# Shaping a nanobody against a BrnT family toxin

The target is a BrnT family toxin from Marispirochaeta, and the sequence used here may be just one domain of it.

Target sequence: MEIIWDSKKNRANLKKHGISFEEASDLFKAPNGLILELYDFEHSIEEDRIISIGPILRGTIVVVSVERDDGNTISIISARFATKKEQTLYSEEIARISHE

The site combines strand residues, including the target's L36 to Y39, with neighbouring loops and a helical stretch from E93 to I97. The binder is a nanobody of 124 residues, with binding loops CDR1, CDR2 and CDR3.

Starting nanobody: QVQLVESGGGLVQAGGSLRLSCAASERTLRGYSMGWFRQAPGKEREFVAAIGRSGGSTDYADSVKGRFTISRDNNKNTISLQMNSLKPEDTAVYYCAATRLRAELRDSQSYLHWGQGTQVTVSS

Backbone model:
């Protein structure tokens, strides 16, 4: 799995949201991390845009990415910390697994 | 919540074919990874086939490779399982399942939404 990004977008994201794409990439590197993936229907015109929600060390984040090669290449577009509602959504979805 | 409904099951003679369909009501399956599982009486549910959210990545249990084909049609909001060269050992209730988690698709615990199942019976 390869994780890539545009360096100009990374610097802008750090300034705007207080999180670098290097730190955000930890979301995809955790071997046992559970990631909730949402398909961005309105922006997936020429390529699939995915909204990923899950944990890193500093908290729960939301990453927008483009996925290629069935997830073998992930290009990060933006990253931010999840809102309270998004954290609740994530926790509720993950709780469903524990009842299997 | 995604409500999944399987159809296409039935009784067929050995060597025959069936096509199972799985549809979601009121919510698109686009963006979901999908799987088919089956369970015979007195046995544990087992993996049959999976298809990734883009449709390019497919996986099959060894026992069905070359005989079964999973596909998806995002326009019709369905996935299908074409089952050829059916054997009595394929007799089971077949379940469609869906997940938005980035997880191992052979593992039934990866799937958050399940259909009610459709019976497939293969006679000798």
């Amino acid at each position: 799995m390869e994780i890539i990004w545009d360096s100009k977008k990374n610097r802008a994201n750090l300034k705007k949201h207080g999180i670098s794409f290097e730190e955000a990439s930890d979301l995809f590197k955790a071997p046992n991390g559970l990631i909730l993936e949402l398909y961005d229907f309105e922006h997936s015109i020429e390529e699939d845009r995915i909204i990923s929600i899950g944990p890193i060390l500093r908290g729960t984040i939301v990453v927008v990415s483009v996925e290629r090669d069935d997830g073998n290449t992930i290009s990060i577009i933006s990253a931010r910390f999840a809102t309270k509602k998004e954290q609740t959504l994530y926790s509720e979805e993950i709780a469903r697994i524990s009842h299997e | 919540q995604v409500q999944l409904v399987e159809s296409g099951g039935g009784l067929v003679q050995a060597g025959g074919s069936l096509r199972l369909s799985c549809a979601a009501s009121e919510r698109t399956l686009r963006g979901y990874s999908m799987g088919w599982f089956r369970q015979a009486p007195g046995k544990e549910r087992e993996f049959v086939a999976a298809i990734g959210r883009s449709g390019g990545s497919t996986d099959y249990a060894d026992s069905v490779k070359g005989r079964f084909t999973i596909s998806r049609d995002n326009n019709k909001n369905t996935i299908s399982l074409q089952m050829n060269s059916l054997k009595p050992e394929d007799t089971a209730v077949y379940y469609c399942a869906a997940t938005r988690l980035r997880a191992e698709l052979r593992d039934s615990q990866s799937y958050l939404h399940w259909g009610q199942g459709t019976q497939v019976t293969v006679s000798s």

Nothing here was measured in an experiment: every structure and binding effect is a computed prediction. Residues are numbered sequentially along each chain, without an antibody numbering scheme. All edits are in the binder, and each mutant is made from and compared with the template, the best design so far. The first template is the starting nanobody, which cannot be placed reliably on the target.

## Across the three loops

What follows from G to L at position 31 in CDR1, together with L to D at position 112 in CDR3? Predicted affinity is lower, and the template stays. One edit adds bulk where there was no side chain, while the other swaps a hydrophobic group for a negative charge. Neither design has a dependable pose, and this mutant cannot separate the two effects.

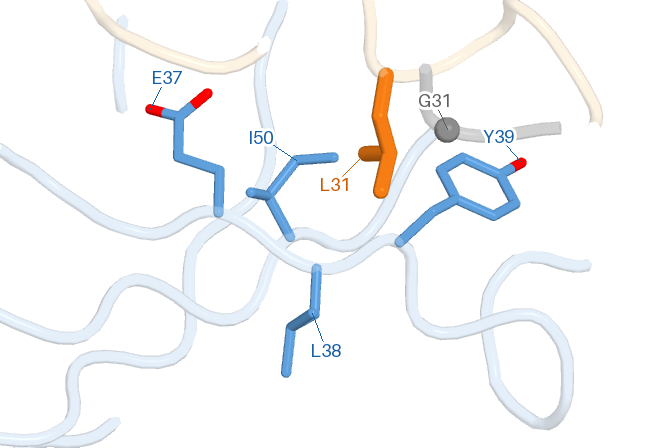
G to L at position 31 near the target's E37, L38, Y39 and I50, with the old side chain gray, the new one orange and target residues blue, as in all close-ups. Throughout, dashed lines are the polar contacts of just the one model drawn; the text goes by what most predictions agree on, which may be fewer bonds.

How does R to L at position 100, in CDR3, fare? It lowers predicted affinity and is dropped. Leucine is shorter than arginine and lacks its charged, hydrogen-bonding tip. That tip may matter, although the binder's placement is too uncertain to show a partner for it.

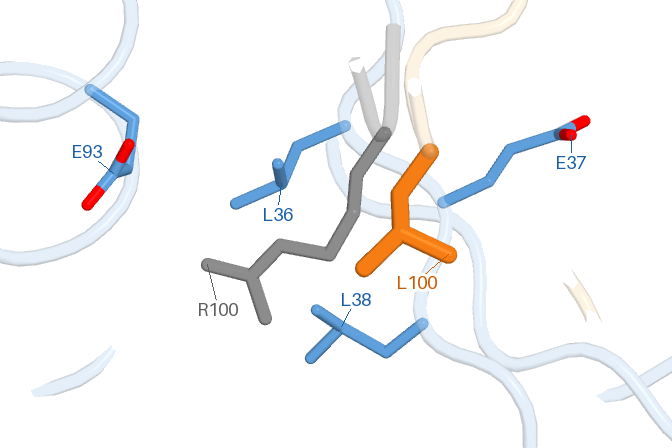
R to L at position 100, with the target's L36, E37, L38 and E93.

What about R to Q at position 53 in CDR2, combined with S to G at position 108 in CDR3? The pair gives lower predicted affinity and is not kept. Losing a positive charge could hurt against this acidic target, and glycine could loosen the loop, but there are no reliable contacts to decide between these explanations.

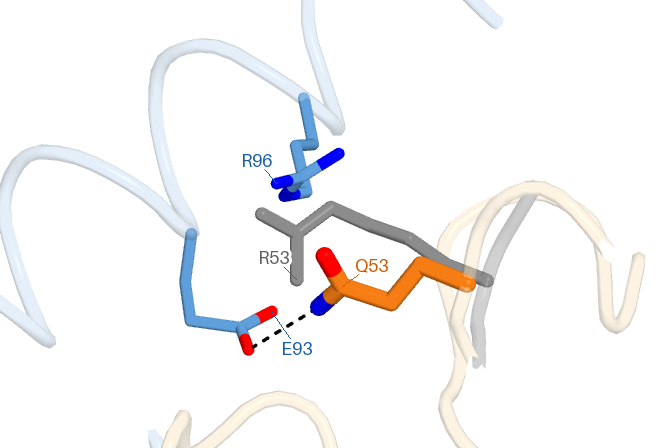
R to Q at position 53, with the template overlaid on the mutant's pose and the target's E93 and R96 drawn.

What does R to Q at position 100 do? Predicted affinity is about the same, so the template keeps its arginine. This mutant does have a definable pose: Q100 rests against the target's L36, and its backbone hydrogen bonds to the backbone of the target's E37. Since glutamine is tolerated where leucine is not, a long side chain with a polar end may suit this position.

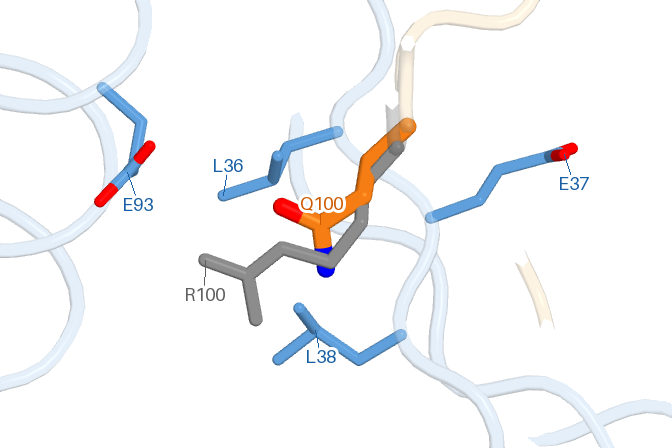
R to Q at position 100 beside the target's L36, E37, L38 and E93.

And R to Q at position 30, in CDR1? There is no real change in predicted affinity, and the edit is left out. The pose is uncertain with either residue. The positive charge seems dispensable in this template, at least when the replacement is long and polar.

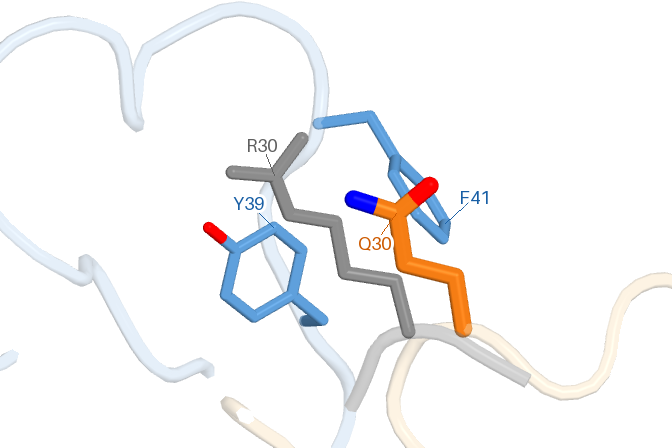
R to Q at position 30, with the target's Y39 and F41.

## CDR3 and its neighbouring loops

How does the design respond to Q to N at position 109, in CDR3? Predicted affinity holds about steady, and the template is unchanged. Asparagine keeps the amide and shortens its reach by one carbon, a modest difference that leaves the binder's placement unresolved.

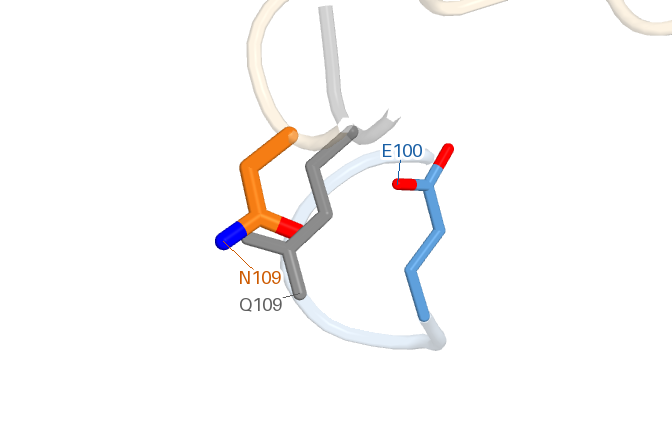
Q to N at position 109, with the target's E100.

What happens with Q to K at position 109? The mutant roughly matches the template in predicted affinity and is not adopted. Lysine could in principle pair with an acidic target residue, but no trustworthy pose emerges to show such a pairing.

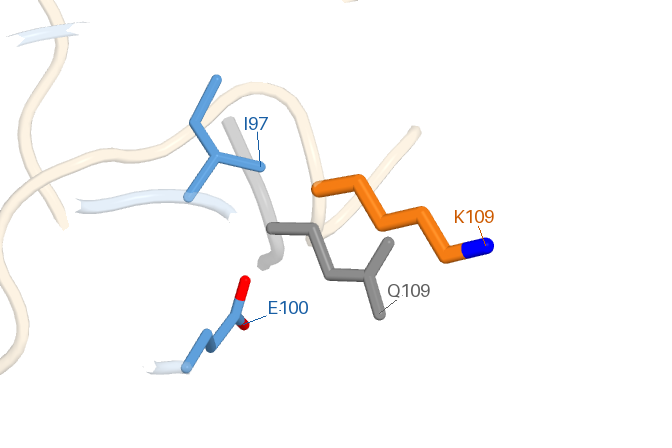
Q to K at position 109, with the target's I97 and E100.

What comes of L to F at position 101, also in CDR3? Predicted affinity is essentially unchanged, so leucine stays. Both side chains are hydrophobic, and the larger aromatic ring brings no evident benefit or penalty. Contacts cannot be assigned reliably for either.

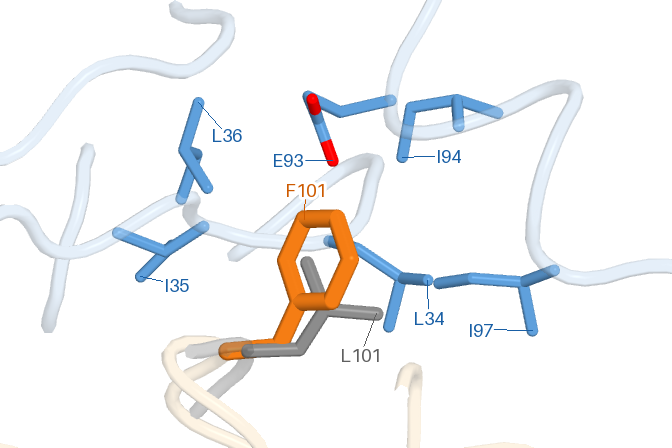
L to F at position 101 among the target's L34, I35, L36, E93, I94 and I97.

How do R to Y at position 53 in CDR2 and Q to I at position 109 in CDR3 fare together? Predicted affinity falls, and both are dropped. The pose remains unsettled. Both mutants that remove the binder's R53 have now done worse, which hints that it is useful, but each carries a second edit that could be responsible.

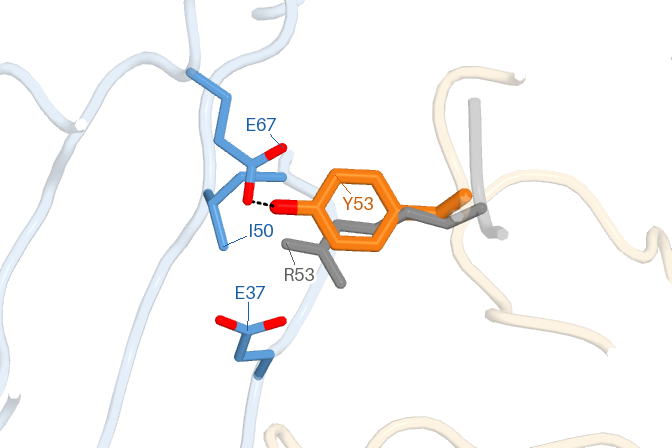
R to Y at position 53, with the target's E37, I50 and E67.

What is the effect of R to Y at position 100? The mutant has lower predicted affinity and is set aside, again without a dependable pose. Tyrosine has a polar hydroxyl, but carries it on a broad, rigid ring. Along with the leucine and glutamine results, this suggests that the position prefers flexibility as well as polarity.

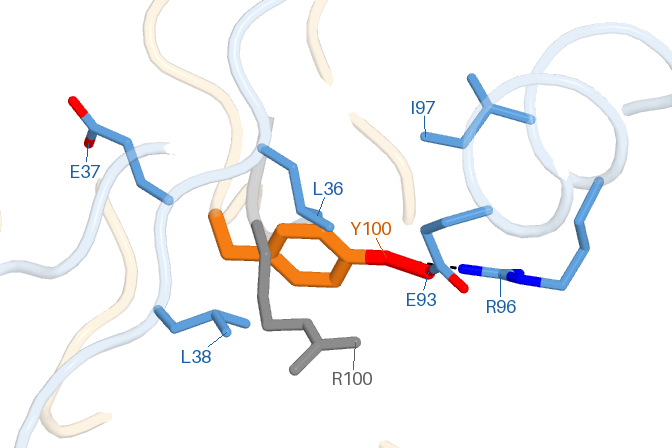
R to Y at position 100, with the target's L36, E37, L38, E93, R96 and I97.

What does G to L at position 31 do on its own? Predicted affinity is lower, and glycine is retained. This isolates one edit from the first mutant and shows that it is unfavourable by itself. Leucine may crowd the interface or disturb the shape of CDR1, though the uncertain poses cannot show which.

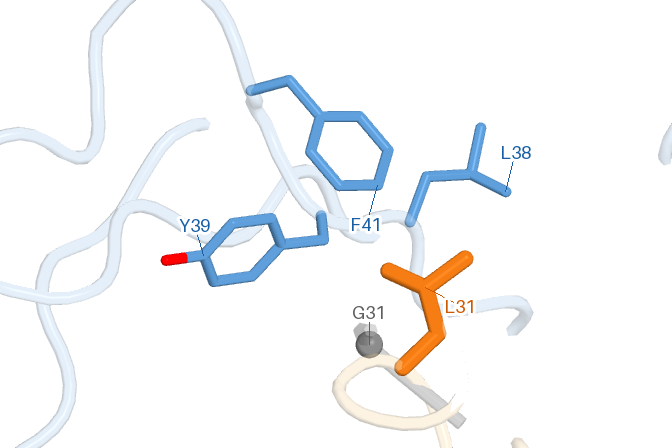
G to L at position 31, with the target's L38, Y39 and F41.

How does D to I at position 107, in CDR3, turn out? Predicted affinity is higher, and this mutant becomes the template. The binder now adopts a well-defined pose, with I107 just grazing I97 on the target's helix. A hydrophobic side chain is a more natural neighbour for isoleucine than a carboxylate is. So light a contact is unlikely to be the whole explanation, and removing a negative charge near an acidic target may also help.

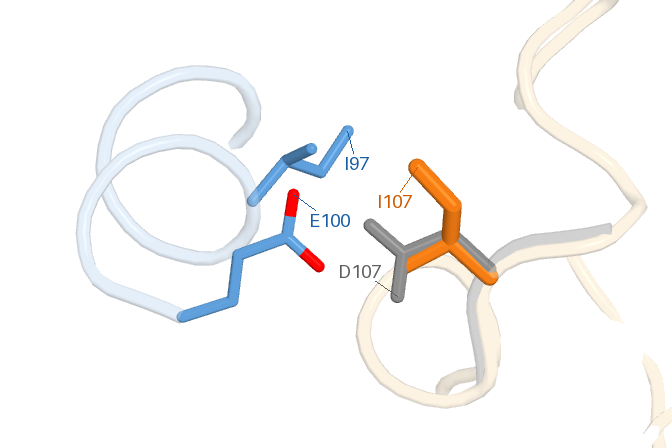
D to I at position 107, with the earlier design overlaid on the mutant's pose and the target's I97 and E100 drawn.

## The loops facing the target's strands

What does R to A at position 100 do to this template? It gives lower predicted affinity and is discarded. In the template, the binder's R100 lies against the target's L36 and L38 and makes a backbone-to-backbone hydrogen bond with E37. With alanine, the pose becomes unreliable. Alanine has the same backbone groups, so the long side chain probably helps seat the loop against the strand.

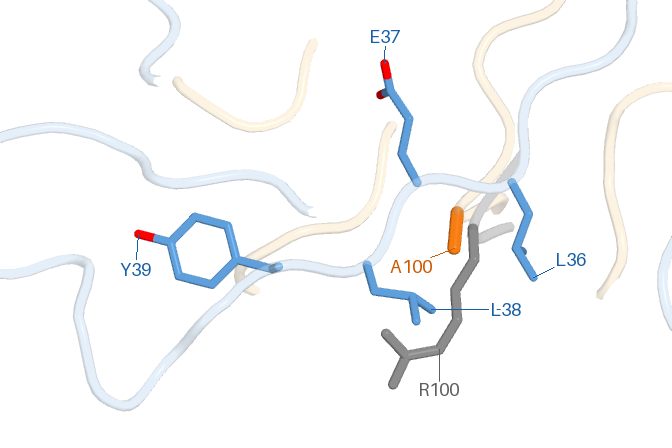
R to A at position 100, with the target's L36, E37, L38 and Y39.

What about G to L at position 31 in CDR1, paired with G to R at position 56 in CDR2? Predicted affinity drops, and neither edit is kept. The template's G31 brushes the target's Y39 and its G56 brushes D70, whereas the mutant cannot be placed with confidence. Arginine might seem a good partner for D70, but it comes with a leucine that was already unfavourable alone, so its own effect is unknown.

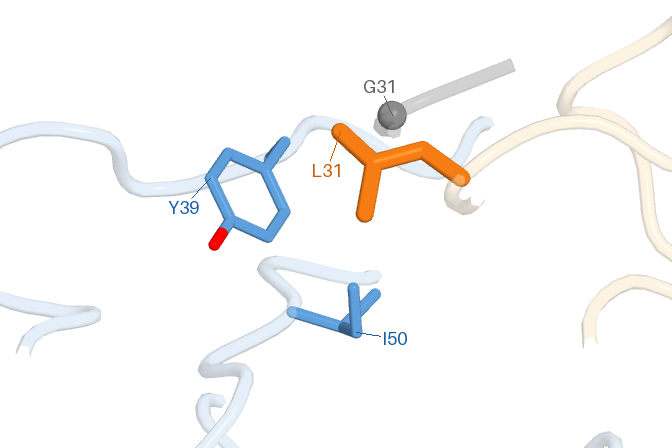
G to L at position 31, with the target's Y39 and I50.

How does R to Y at position 30 fare? Predicted affinity is lower, so arginine stays. The binder's R30 rests on the target's Y39, and putting a ring in its place leaves no dependable pose. Glutamine was tolerated here in the starting design, so the trouble may lie more in tyrosine's rigid shape than in the lost charge.

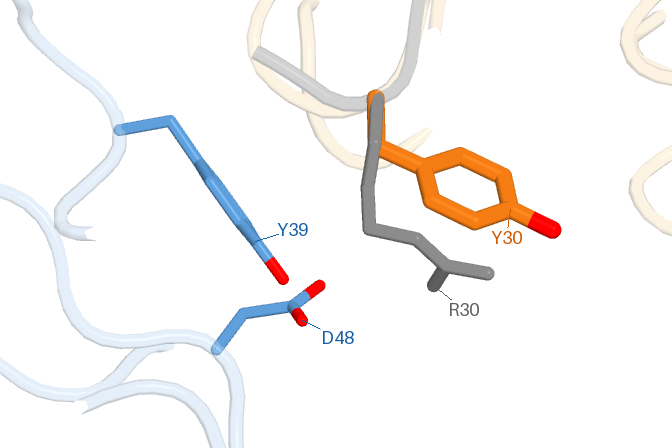
R to Y at position 30, with the mutant overlaid on the template's pose and the target's Y39 and D48 drawn.

## The helix face and the Y39 patch

What does L to D at position 112 do by itself? It lowers predicted affinity and is not carried forward. The binder's L112 sits against the target's R96, and with aspartate the pose is no longer reliable. Opposite charges might be expected to attract, but arginine also has a hydrocarbon stem. Leucine probably covers that stem in a way that a short, charged side chain cannot.

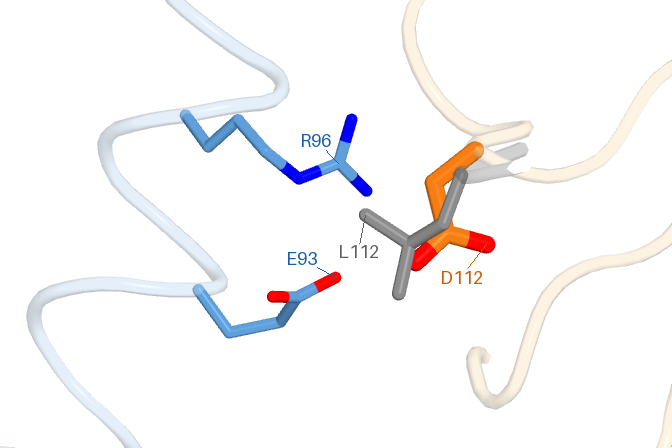
L to D at position 112, with the target's E93 and R96.

What follows from G to A at position 31? Predicted affinity rises, making this mutant the template. Where glycine only skimmed the target's Y39, alanine nestles against both Y39 and F41. Elsewhere, the binder's T28 loses its contact with F41, and its Q109 comes to rest on the target's I97. A methyl group appears to fill a small space beside the aromatic rings, one that may be too tight for leucine.

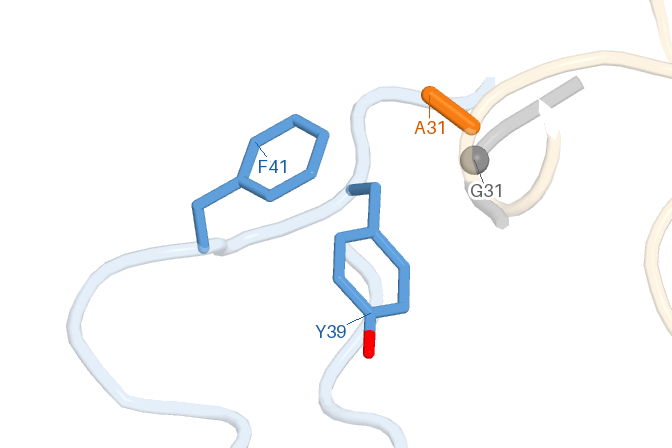
G to A at position 31 beside the target's Y39 and F41.

And S to A at position 110, in CDR3? The result is higher predicted affinity, and the edit joins the template. Serine lay only loosely against the target's R96 and I97, while A110 makes a hydrogen bond to R96 through its backbone. The binder's Q109 loses its contact with I97. Alanine's side chain cannot hydrogen bond, so the gain may come from a small shift of the loop that presents its backbone better.

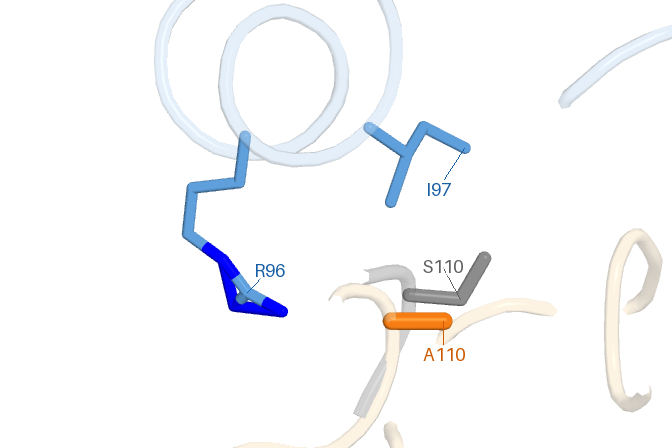
S to A at position 110, with the target's R96 and I97.

What happens with A to G at position 103 and E to A at position 104, both in CDR3? Predicted affinity is much higher, and both edits are kept. Position 103 stays in light contact with the target's G33 and L34. At position 104, glutamate pressed against the target's L34 and I97, whereas alanine only grazes them.

Further along the loop, the binder's R100 gains a salt bridge with the target's E93 and Q109 returns to I97, while the binder's R102 loses a salt bridge with the target's E67. Removing a carboxylate from hydrophobic surroundings may be favourable, and glycine may let the loop settle differently. Neither edit was tried alone, so the credit belongs to the pair.

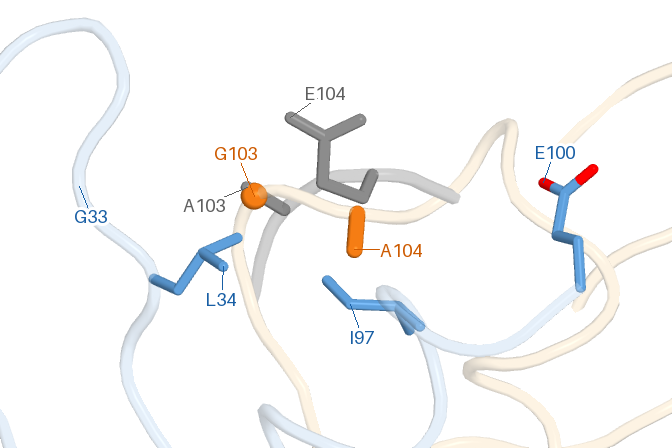
A to G at position 103 and E to A at position 104, with the target's G33, L34, I97 and E100.

## The whole interface

The best design is this last mutant, which has a confidently modelled interface and far higher predicted affinity than the start. It carries G to A at position 31, A to G at 103, E to A at 104, D to I at 107 and S to A at 110.

Final nanobody: QVQLVESGGGLVQAGGSLRLSCAASERTLRAYSMGWFRQAPGKEREFVAAIGRSGGSTDYADSVKGRFTISRDNNKNTISLQMNSLKPEDTAVYYCAATRLRGALRISQAYLHWGQGTQVTVSS

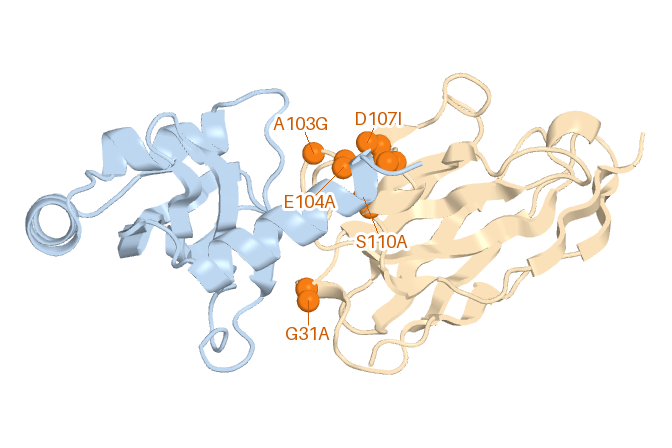
The final complex, with the target pale blue, the binder pale orange and the side chains that differ from the start shown as orange spheres.

At the centre, the predictions favor a CDR3 that runs along the target's I35 to L38, with the binder's R100 and R102 pairing backbone to backbone with E37 and I35. Position 100 suits a long, flexible, polar side chain, and arginine both covers L36 and L38 and reaches the charge of E93. The binder's hydrophobic L101 lies against L36, E93 and I94, while its R102 forms a salt bridge with E37.

Around this centre, arginines meet the target's acidic groups. The binder's R30 pairs with D48 and rests on Y39, and its R53 pairs with E37 and E67 and rests on I50, although R53 was never edited alone. The binder's S54 hydrogen bonds to the backbone of the target's D70.

On the helix, the predictions favor hydrophobic side chains at binder positions 107 and 112, against I97 and R96 respectively, with the backbones of Q109 and A110 hydrogen bonding to R96. Small residues are preferred at the binder's close approaches: alanine at 31 beside Y39 and F41, alanine at 110, and glycine with alanine at 103 and 104.

The choices to avoid in the binder, according to these predictions, are leucine at 31, tyrosine at 30, leucine, tyrosine or alanine at 100, and acidic side chains at 107, 112 and possibly 104.